# Nanobody design against a bacterial YbaK-domain protein

The target is a bacterial YbaK/aminoacyl-tRNA synthetase-associated domain-containing protein, possibly one domain of a longer chain. The site spanned several strands and the helices and loops around them.

Target sequence: MTDIHEQLRALLDKEGATYRVIEHEPEGRTELIAKIRGNRIEQSIKSIVVQVRVSKKENIYCLANVPGDCRVDLDGIKRHFDAKGVGMAPREKAEALTGCVIGEIPPFTFCDQLHLLVDPLVQENVEVVFNAGRLDRSIFMKLDDYIRIAKPQLVPIAQRG

Starting nanobody (VHH, 125 residues): EVQLQASGGGFVQPGGSLRLSCAASGYDVEDYTNGWFRQAPGKEREFVSAIFLDDGGTTYYADSVKGRFTISRDNSKNTVYLQMNSLRAEDTATYYCAPLVGYYYGYDYYYSDYWGQGTQVTVSS

Computed backbone of the complex, before any changes:
Amino acid sequence: MTDIHEQLRALLDKEGATYRVIEHEPEGRTELIAKIRGNRIEQSIKSIVVQVRVSKKENIYCLANVPGDCRVDLDGIKRHFDAKGVGMAPREKAEALTGCVIGEIPPFTFCDQLHLLVDPLVQENVEVVFNAGRLDRSIFMKLDDYIRIAKPQLVPIAQRG
Amino acid sequence: EVQLQASGGGFVQPGGSLRLSCAASGYDVEDYTNGWFRQAPGKEREFVSAIFLDDGGTTYYADSVKGRFTISRDNSKNTVYLQMNSLRAEDTATYYCAPLVGYYYGYDYYYSDYWGQGTQVTVSS
């Protein structure tokens, strides 16, 4: 049985990424997991599935990724898609699109229906860290490898403060 | 600019009911997922309920309020509501409304720039 954590590690190995896996007690909350892992919170990538209403009958979905010390700027996402409305996706939809429970979603997409957006502020750190498809597994990896492999759209979608 | 006004709080006996309203200005409630949060003295702010912008207006509730509280919205009045029934002493808190970003349930990080002052609910025998 393939799970998202193993799928992600296979991708990173195939693409020659420099990364390490950390096992820890289950935790998905950004401030708490940073303390458990011992990282600066701004190195963390916070991943949120966002529903984007482009019209009354059409929704699209994106994975919005921002530094752990930032908030997601929903207006930034709304502007990027020229959308009518925007908000976080319901749990069941987020889990279906990612194959993950909430709190373990890595900043990668494995289906075409989920647009990958990353705020450029993520690039302020040479090493990034995130929960990697399981609540008890995190990955530290080089930023340059992350960008090269995940190929995100870089969009200003974060607010610091 | 963006402002949220929660109202409808008060003193109520256990078993009683209150309806909270959250009137928004400066943004449209239909453009965001919206929620209610509460904070009791000496405790952290906690999630109460959410209503999503999806086609069905999916709703979520904290386990502690399921079956007793109902979230709704009226887009024409730009207002979100929380109907609270069968109130208990442990529901005593300041209640806030805000647009949601983040996850809900124990791994959720709810935050907003738009918390406002909230409305006090006191359940006392």

Both chains are numbered sequentially, without an antibody numbering scheme. Structures and outcomes alike came from predictions of the interface, and none was checked by experiment. In each round, a script made substitutions in the parent sequence, meaning the best design so far, and the variant was compared with that parent.

At the start, the binder's CDR1 lay along target residues Gly85 to Met88. CDR2 reached the target's Gln51, Arg53 and Pro90, while the tyrosine-rich CDR3 extended across its Arg29, Ile48, Arg71, Leu74, Arg91 and Ile102.

## The Met88 strand and the Arg71 edge

Round 1, Thr33→Asp/Asp113→Asn, was computed to be neutral, leaving the parent unchanged. In CDR1, Asp33 kept threonine's hydrogen bond to the target's Met88 backbone and added contact with Gly87. In CDR3, the uncharged Asn113 lost the salt bridge to target Arg71. The pose shifted, and binder Asp55 paired with target Arg53, so gains and losses may have canceled.

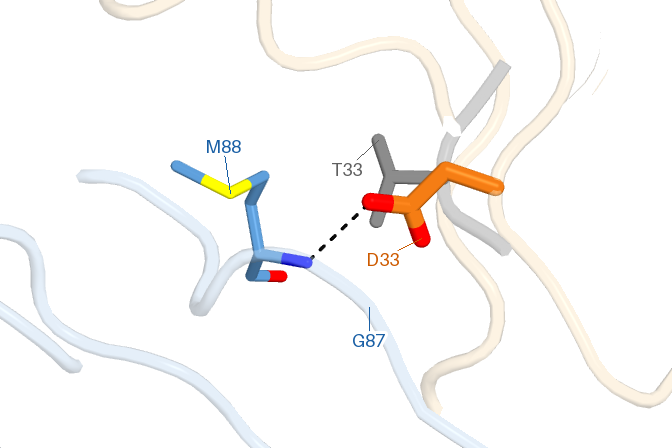
Thr33→Asp beside target Gly87 and Met88, with the old side chain gray, the new one orange and target residues blue. Here and below, any dashes link polar atoms that lie close in one sampled model; the text follows the consensus of the predictions, so the two can differ.

In round 2, Tyr107→Phe/Tyr111→His also came out neutral in the computation and was not kept. Tyr107 had rested on target Gly28 and Leu135, whereas phenylalanine only grazed Gly28 and Ile102. His111 lay against target Arg71 as tyrosine had. Neither CDR3 hydroxyl seemed essential.

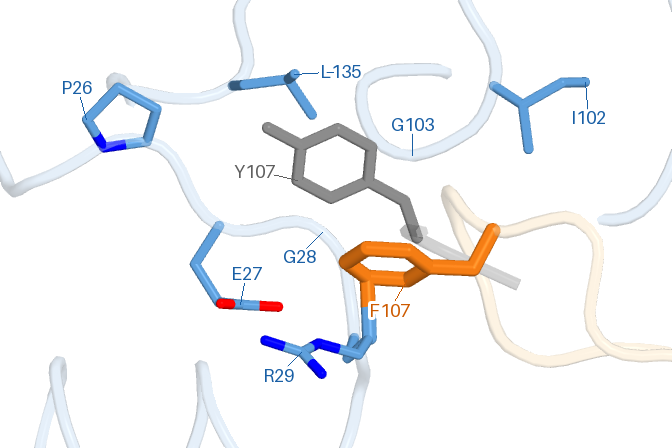
Tyr107→Phe near target Gly28, Arg29, Ile102 and Leu135.

Thr33→Tyr/Tyr103→Asn/Tyr107→Phe, in round 3, was computed to be strongly unfavorable. No reliable pose emerged. Tyr103 had hydrogen-bonded to the target's Ser47 backbone and covered Ile48 and Ile102, which a short amide would do poorly. Since Phe107 had been tolerated, losing that ring or crowding position 33 seemed the likelier cause.

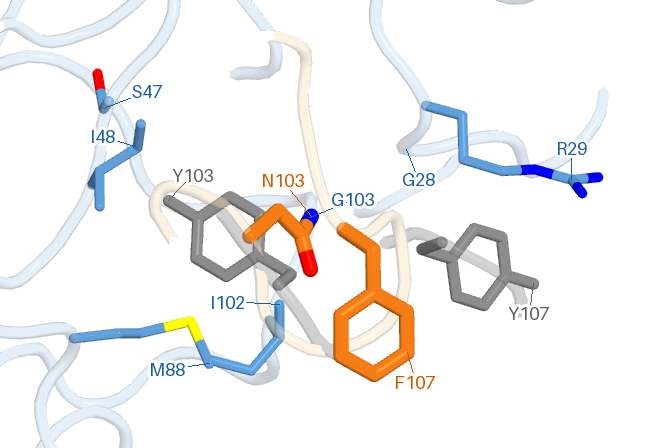
Tyr103→Asn/Tyr107→Phe with target Arg29, Ser47, Ile48 and Ile102.

The computation judged round 4, Thr33→Arg/Leu100→Lys/Tyr109→Ile, unfavorable. Arg33 retained the bond to the target's Met88 backbone, and Lys100 exchanged leucine's contact with Met88 for a salt bridge to target Asp75. However, Ile109 lost tyrosine's contact with target Arg29, and CDR2 slipped off Gly87 and partly off Pro90. The new charge pair apparently did not cover those losses.

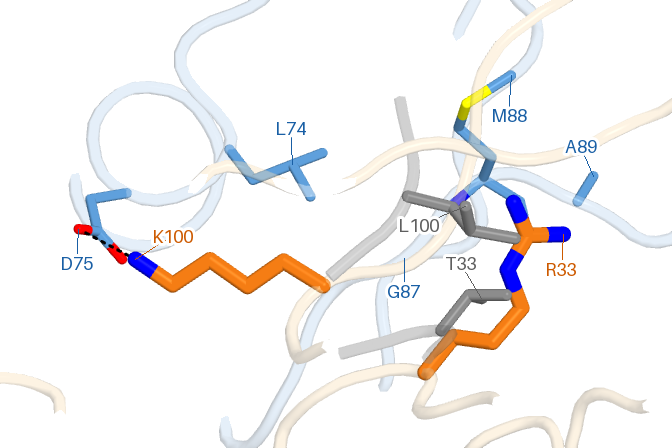
Thr33→Arg/Leu100→Lys near target Leu74, Asp75 and Met88.

For round 5, Asp31→Glu/Thr33→Ser/Tyr109→Thr, the computed effect was neutral, and the starting design remained the parent. The longer Glu31 reached target Lys78 for a salt bridge while preserving its main-chain bond with Val86. Ser33 gave up the bond to target Met88, and Thr109 left Arg29. As the pose shifted, the binder seemed to trade one set of contacts for another.

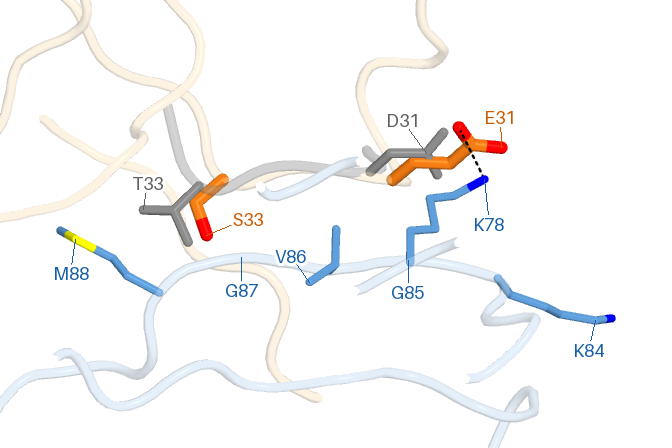
Asp31→Glu/Thr33→Ser with target Lys78, Val86 and Met88.

## CDR2 and CDR3 around Gln51, Leu74 and Met88

Round 6 introduced Leu100→Asn/Gly102→Val, which was computed to be favorable and became the parent sequence. Position 100 moved from target Met88 to Leu74. Val102 took over against Met88, offering the methionine a nonpolar surface that glycine lacked. Binder Glu30 and Asp31 also gained salt bridges to target Lys84, and Asp55 gained one to Arg53. The benefit may therefore have come partly from reseating the whole binder.

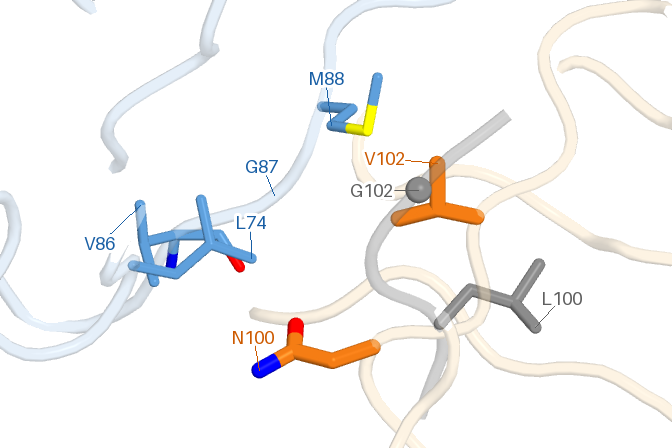
Leu100→Asn/Gly102→Val near target Leu74 and Met88, with the old binder laid onto the new pose.

Tyr111→Lys, in round 7, made little computed difference and was dropped. In the new parent, Tyr111 had bonded to target Arg71 through its backbone; lysine only brushed that residue. Tolerance of a positive charge beside an arginine suggested a peripheral position.

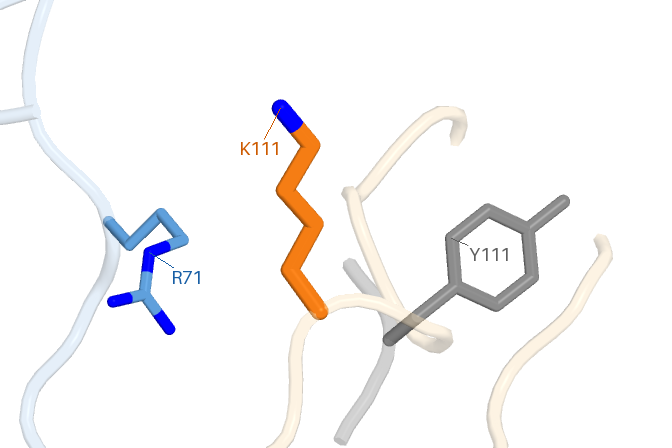
Tyr111→Lys beside target Arg71, with the old binder laid onto the new pose.

In round 8, Leu53→Trp was computed to be unfavorable. This CDR2 leucine had sat on target Gln51, Val86 and Gly87, with its backbone bonded to Arg53. Tryptophan touched more of the target but lost that bond. CDR1 also lost Glu30's salt bridge to target Lys84 and Asp31's main-chain bond with Val86. The large ring probably displaced the neighboring loop from the strand.

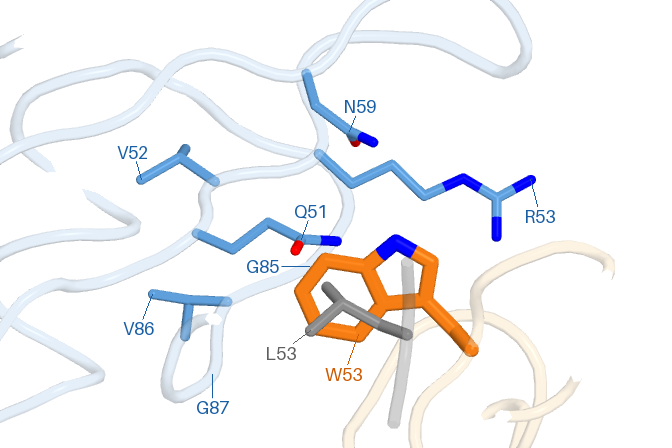
Leu53→Trp among target Gln51, Arg53, Gly85, Val86 and Gly87.

A neutral result was computed for round 9, Asn100→Leu/Tyr109→Asp/Asp113→Asn, so the parent stood. The restored Leu100 lacked asparagine's contact with target Leu74, previously unengaged position 109 gained a salt bridge to target Lys46, and position 113 remained marginal. This hinted that Val102 mattered more than Asn100 in round 6, though the accompanying substitutions could have masked a loss.

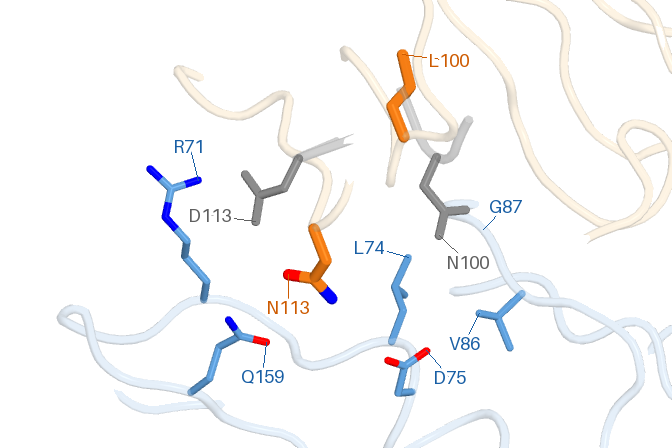
Asn100→Leu/Asp113→Asn near target Arg71, Leu74 and Asp75.

Round 10 tested Phe52→Gly, computed to be neutral and not retained. It removed a CDR2 ring that had covered target Met88, Ala89 and Pro90, and framework Tyr60 lost its bond to the target's Arg91 backbone. The contacts did not explain why this cost so little.

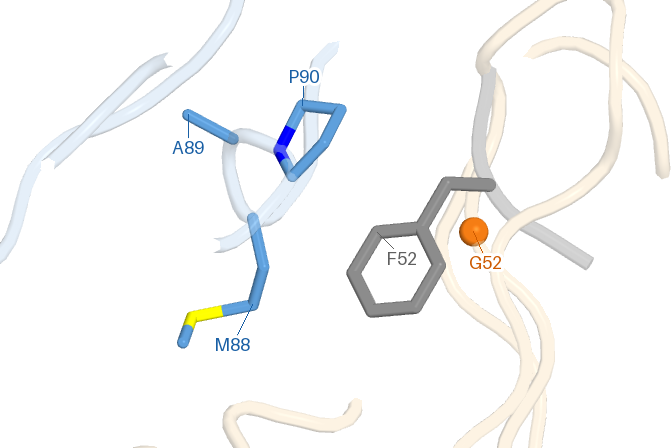
Phe52→Gly opposite target Met88, Ala89 and Pro90.

Gly106→Leu, in round 11, likewise left the computed outcome about level and the parent in place. Glycine had skimmed target Arg29, and leucine merely skimmed Ile102. Added hydrophobic bulk probably had little to bury itself against at this point in CDR3.

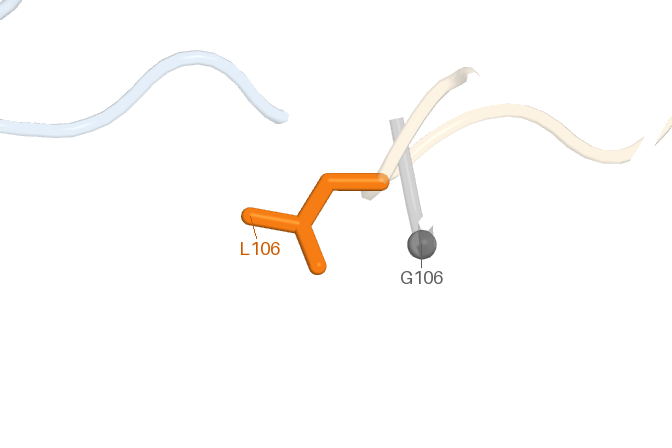
Gly106→Leu, with no target residue close enough to be drawn.

## CDR1 and the surface from Asp75 to Met88

Round 12, Tyr32→Arg, was computed to be strongly favorable and was carried forward. Tyrosine had been lying against target Val86. Arginine kept that contact and added a salt bridge to target Asp75, despite approaching the like-charged Lys78. As the only substitution, it earned the credit, most plausibly because its long side chain could reach the carboxylate while staying against the strand.

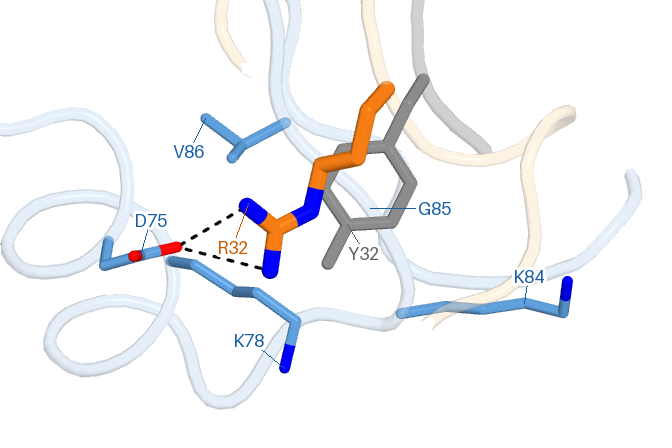
Tyr32→Arg with target Asp75, Lys78 and Val86.

Glu30→Asp/Tyr111→Leu gave an unfavorable computed result in round 13. Asp30 kept its backbone bond to target Arg53 but lost the salt bridge to Lys84, presumably being one methylene too short. Leu111 still touched target Arg71 but lacked tyrosine's bond to the Val72 backbone. Earlier tolerance at position 111 pointed toward Asp30, without isolating it.

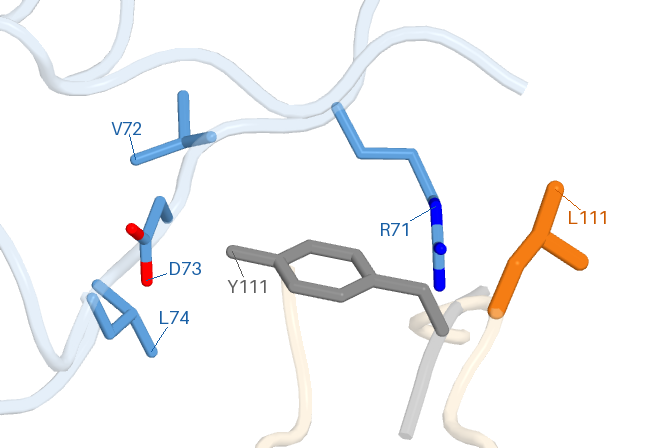
Tyr111→Leu beside target Arg71 and Val72.

In round 14, Thr33→Asp/Leu53→Ile/Tyr107→Leu was computed to be favorable and replaced the parent sequence. Thr33 had by then become only loosely engaged, whereas Asp33 contacted target Gly87 and restored the Met88 backbone bond. Ile53 preserved leucine's contacts, and Leu107 stayed on target Arg29 and Ile102. Elsewhere, binder Asn100 bonded to target Asp75, and Tyr105 settled onto Met88 and bonded to the Ala89 backbone. Asp33 had been part of a neutral pair in round 1, so any benefit from it may have depended on its neighbors.

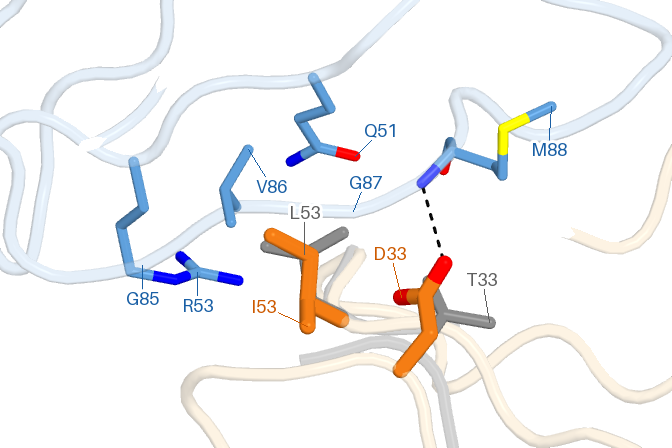
Leu53→Ile/Thr33→Asp with target Gln51, Arg53, Val86, Gly87 and Met88.

## The Ala89–Arg91 turn and the Gln51 surface

The computation found Tyr105→Ser, in round 15, unfavorable. The CDR3 tyrosine had spanned target Met88, Arg91 and Ile102 while bonding to the Ala89 backbone. Serine offered only a bond from its own backbone to Arg91. Although binder Tyr104 picked up a bond to Ala89, it lost contact with Ile48. The broad nonpolar face of Tyr105 thus appeared to matter.

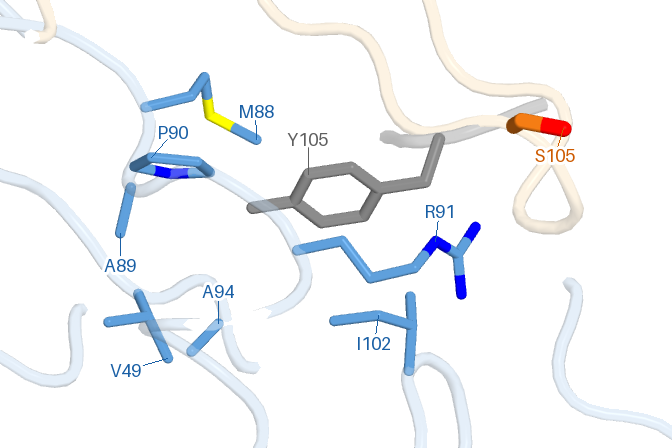
Tyr105→Ser among target Met88, Ala89, Arg91 and Ile102.

Round 16, Asp31→Tyr/Ile53→Tyr/Tyr104→Leu, was computed to be strongly unfavorable. Tyr31 kept the main-chain bond with target Val86 but could not form a salt bridge to Lys84. Leu104 lost tyrosine's bonds to the target's Ser47 and Gly103 backbones and its contact with Ile102. Tyr53 gained hydrogen bonds to target Gln51, Val52, Arg53 and Asn59, yet these did not rescue the variant. Any of the three substitutions could have contributed.

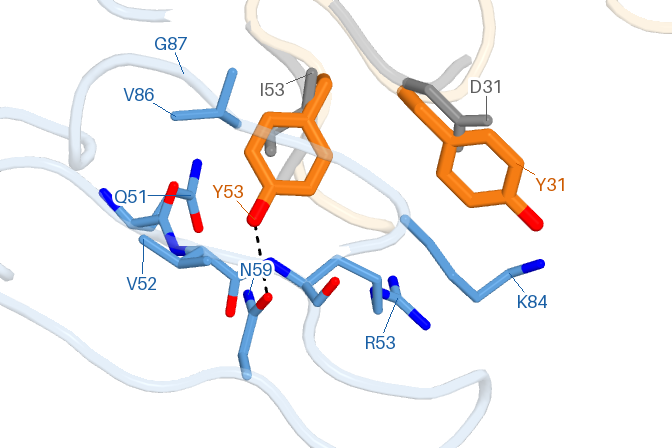
Ile53→Tyr/Asp31→Tyr near target Gln51, Arg53, Asn59, Lys84 and Val86.

For Phe52→Met/Leu107→Lys, in round 17, the computed effect was unfavorable. Met52 held target Met88 but released Ala89 and Pro90. Lys107 left target Arg29 and Ile102, and binder Tyr105 moved off Met88. Because an earlier parent had tolerated glycine at 52, a positive charge near Arg29 was the more plausible culprit, though it was not tested alone.

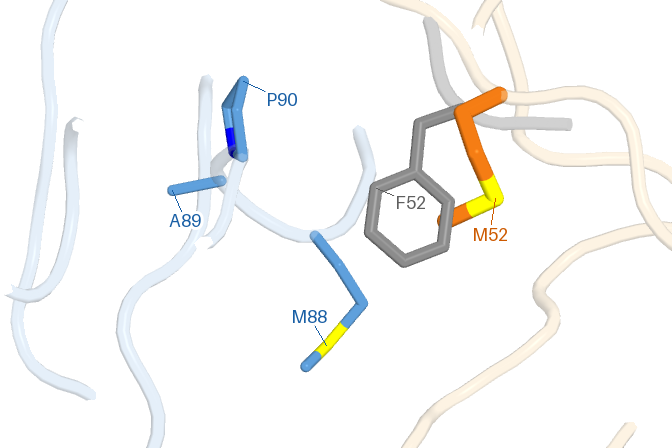
Phe52→Met opposite target Met88, Ala89 and Pro90.

Round 18 combined Ile53→Trp/Ser112→Glu/Asp113→Glu and was computed to be strongly unfavorable. No dependable pose was obtained, so new contacts could not be assigned. In the parent, Ser112 had grazed target Arg71 and Asp113 had formed a salt bridge with it. Crowding by Trp53 would fit round 8, but the two glutamates could not be excluded.

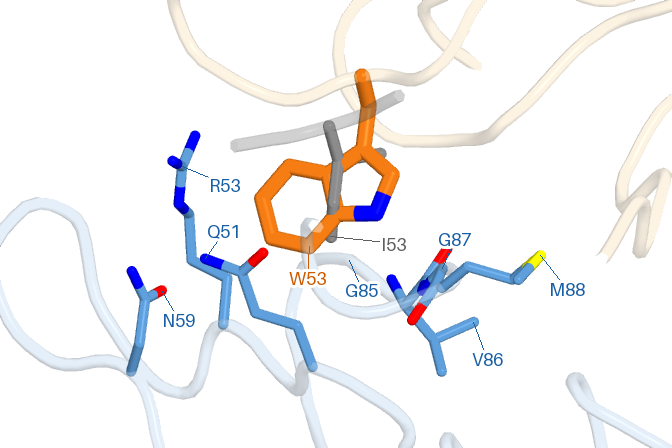
Ile53→Trp near target Gln51, Arg53, Val86 and Gly87.

## The assembled interface

The best design came from round 14 and carried Tyr32→Arg/Thr33→Asp/Leu53→Ile/Leu100→Asn/Gly102→Val/Tyr107→Leu. It was computed to be strongly favorable relative to the start, with a confidently predicted interface.

Final sequence: EVQLQASGGGFVQPGGSLRLSCAASGYDVEDRDNGWFRQAPGKEREFVSAIFIDDGGTTYYADSVKGRFTISRDNSKNTVYLQMNSLRAEDTATYYCAPNVVYYYGLDYYYSDYWGQGTQVTVSS

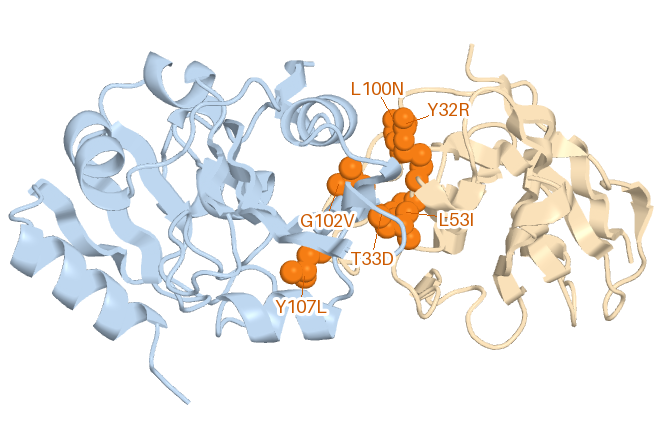
The final complex, with the target pale blue, the binder pale orange and side chains that differ from the start as orange spheres.

## What the target wants

The predictions favored a CDR1 that lay along the target's Gly85–Met88 strand and matched the surrounding charges. Arginine at binder position 32, facing target Asp75, had the clearest support. Glu30 and Asp31 paired with target Lys84, and the compact Asp33 bonded to the Met88 backbone. In CDR2, position 53 suited leucine or isoleucine.

In CDR3, the predictions favored nonpolar cover for target Met88 and Ile102, supplied by Val102, Tyr105 and Leu107, with Tyr105 supported by a single substitution. Tyr104 combined packing with bonds to the target backbone, and Asn100 bonded to target Asp75, though neither was tested alone. Binder positions 52, 106 and 111 each tolerated a drastic substitution without improving.

The predictions argued most directly against tryptophan at binder position 53 and serine at 105. Bulky residues at 33, a shorter acid at 30, tyrosine at 31 or 53, loss of the rings at 103 or 104, and lysine at 107 appeared only in unfavorable combinations, so they warranted more tentative caution. Extra contacts did not ensure a better prediction when CDR1 lost its hold on the strand or on Lys84.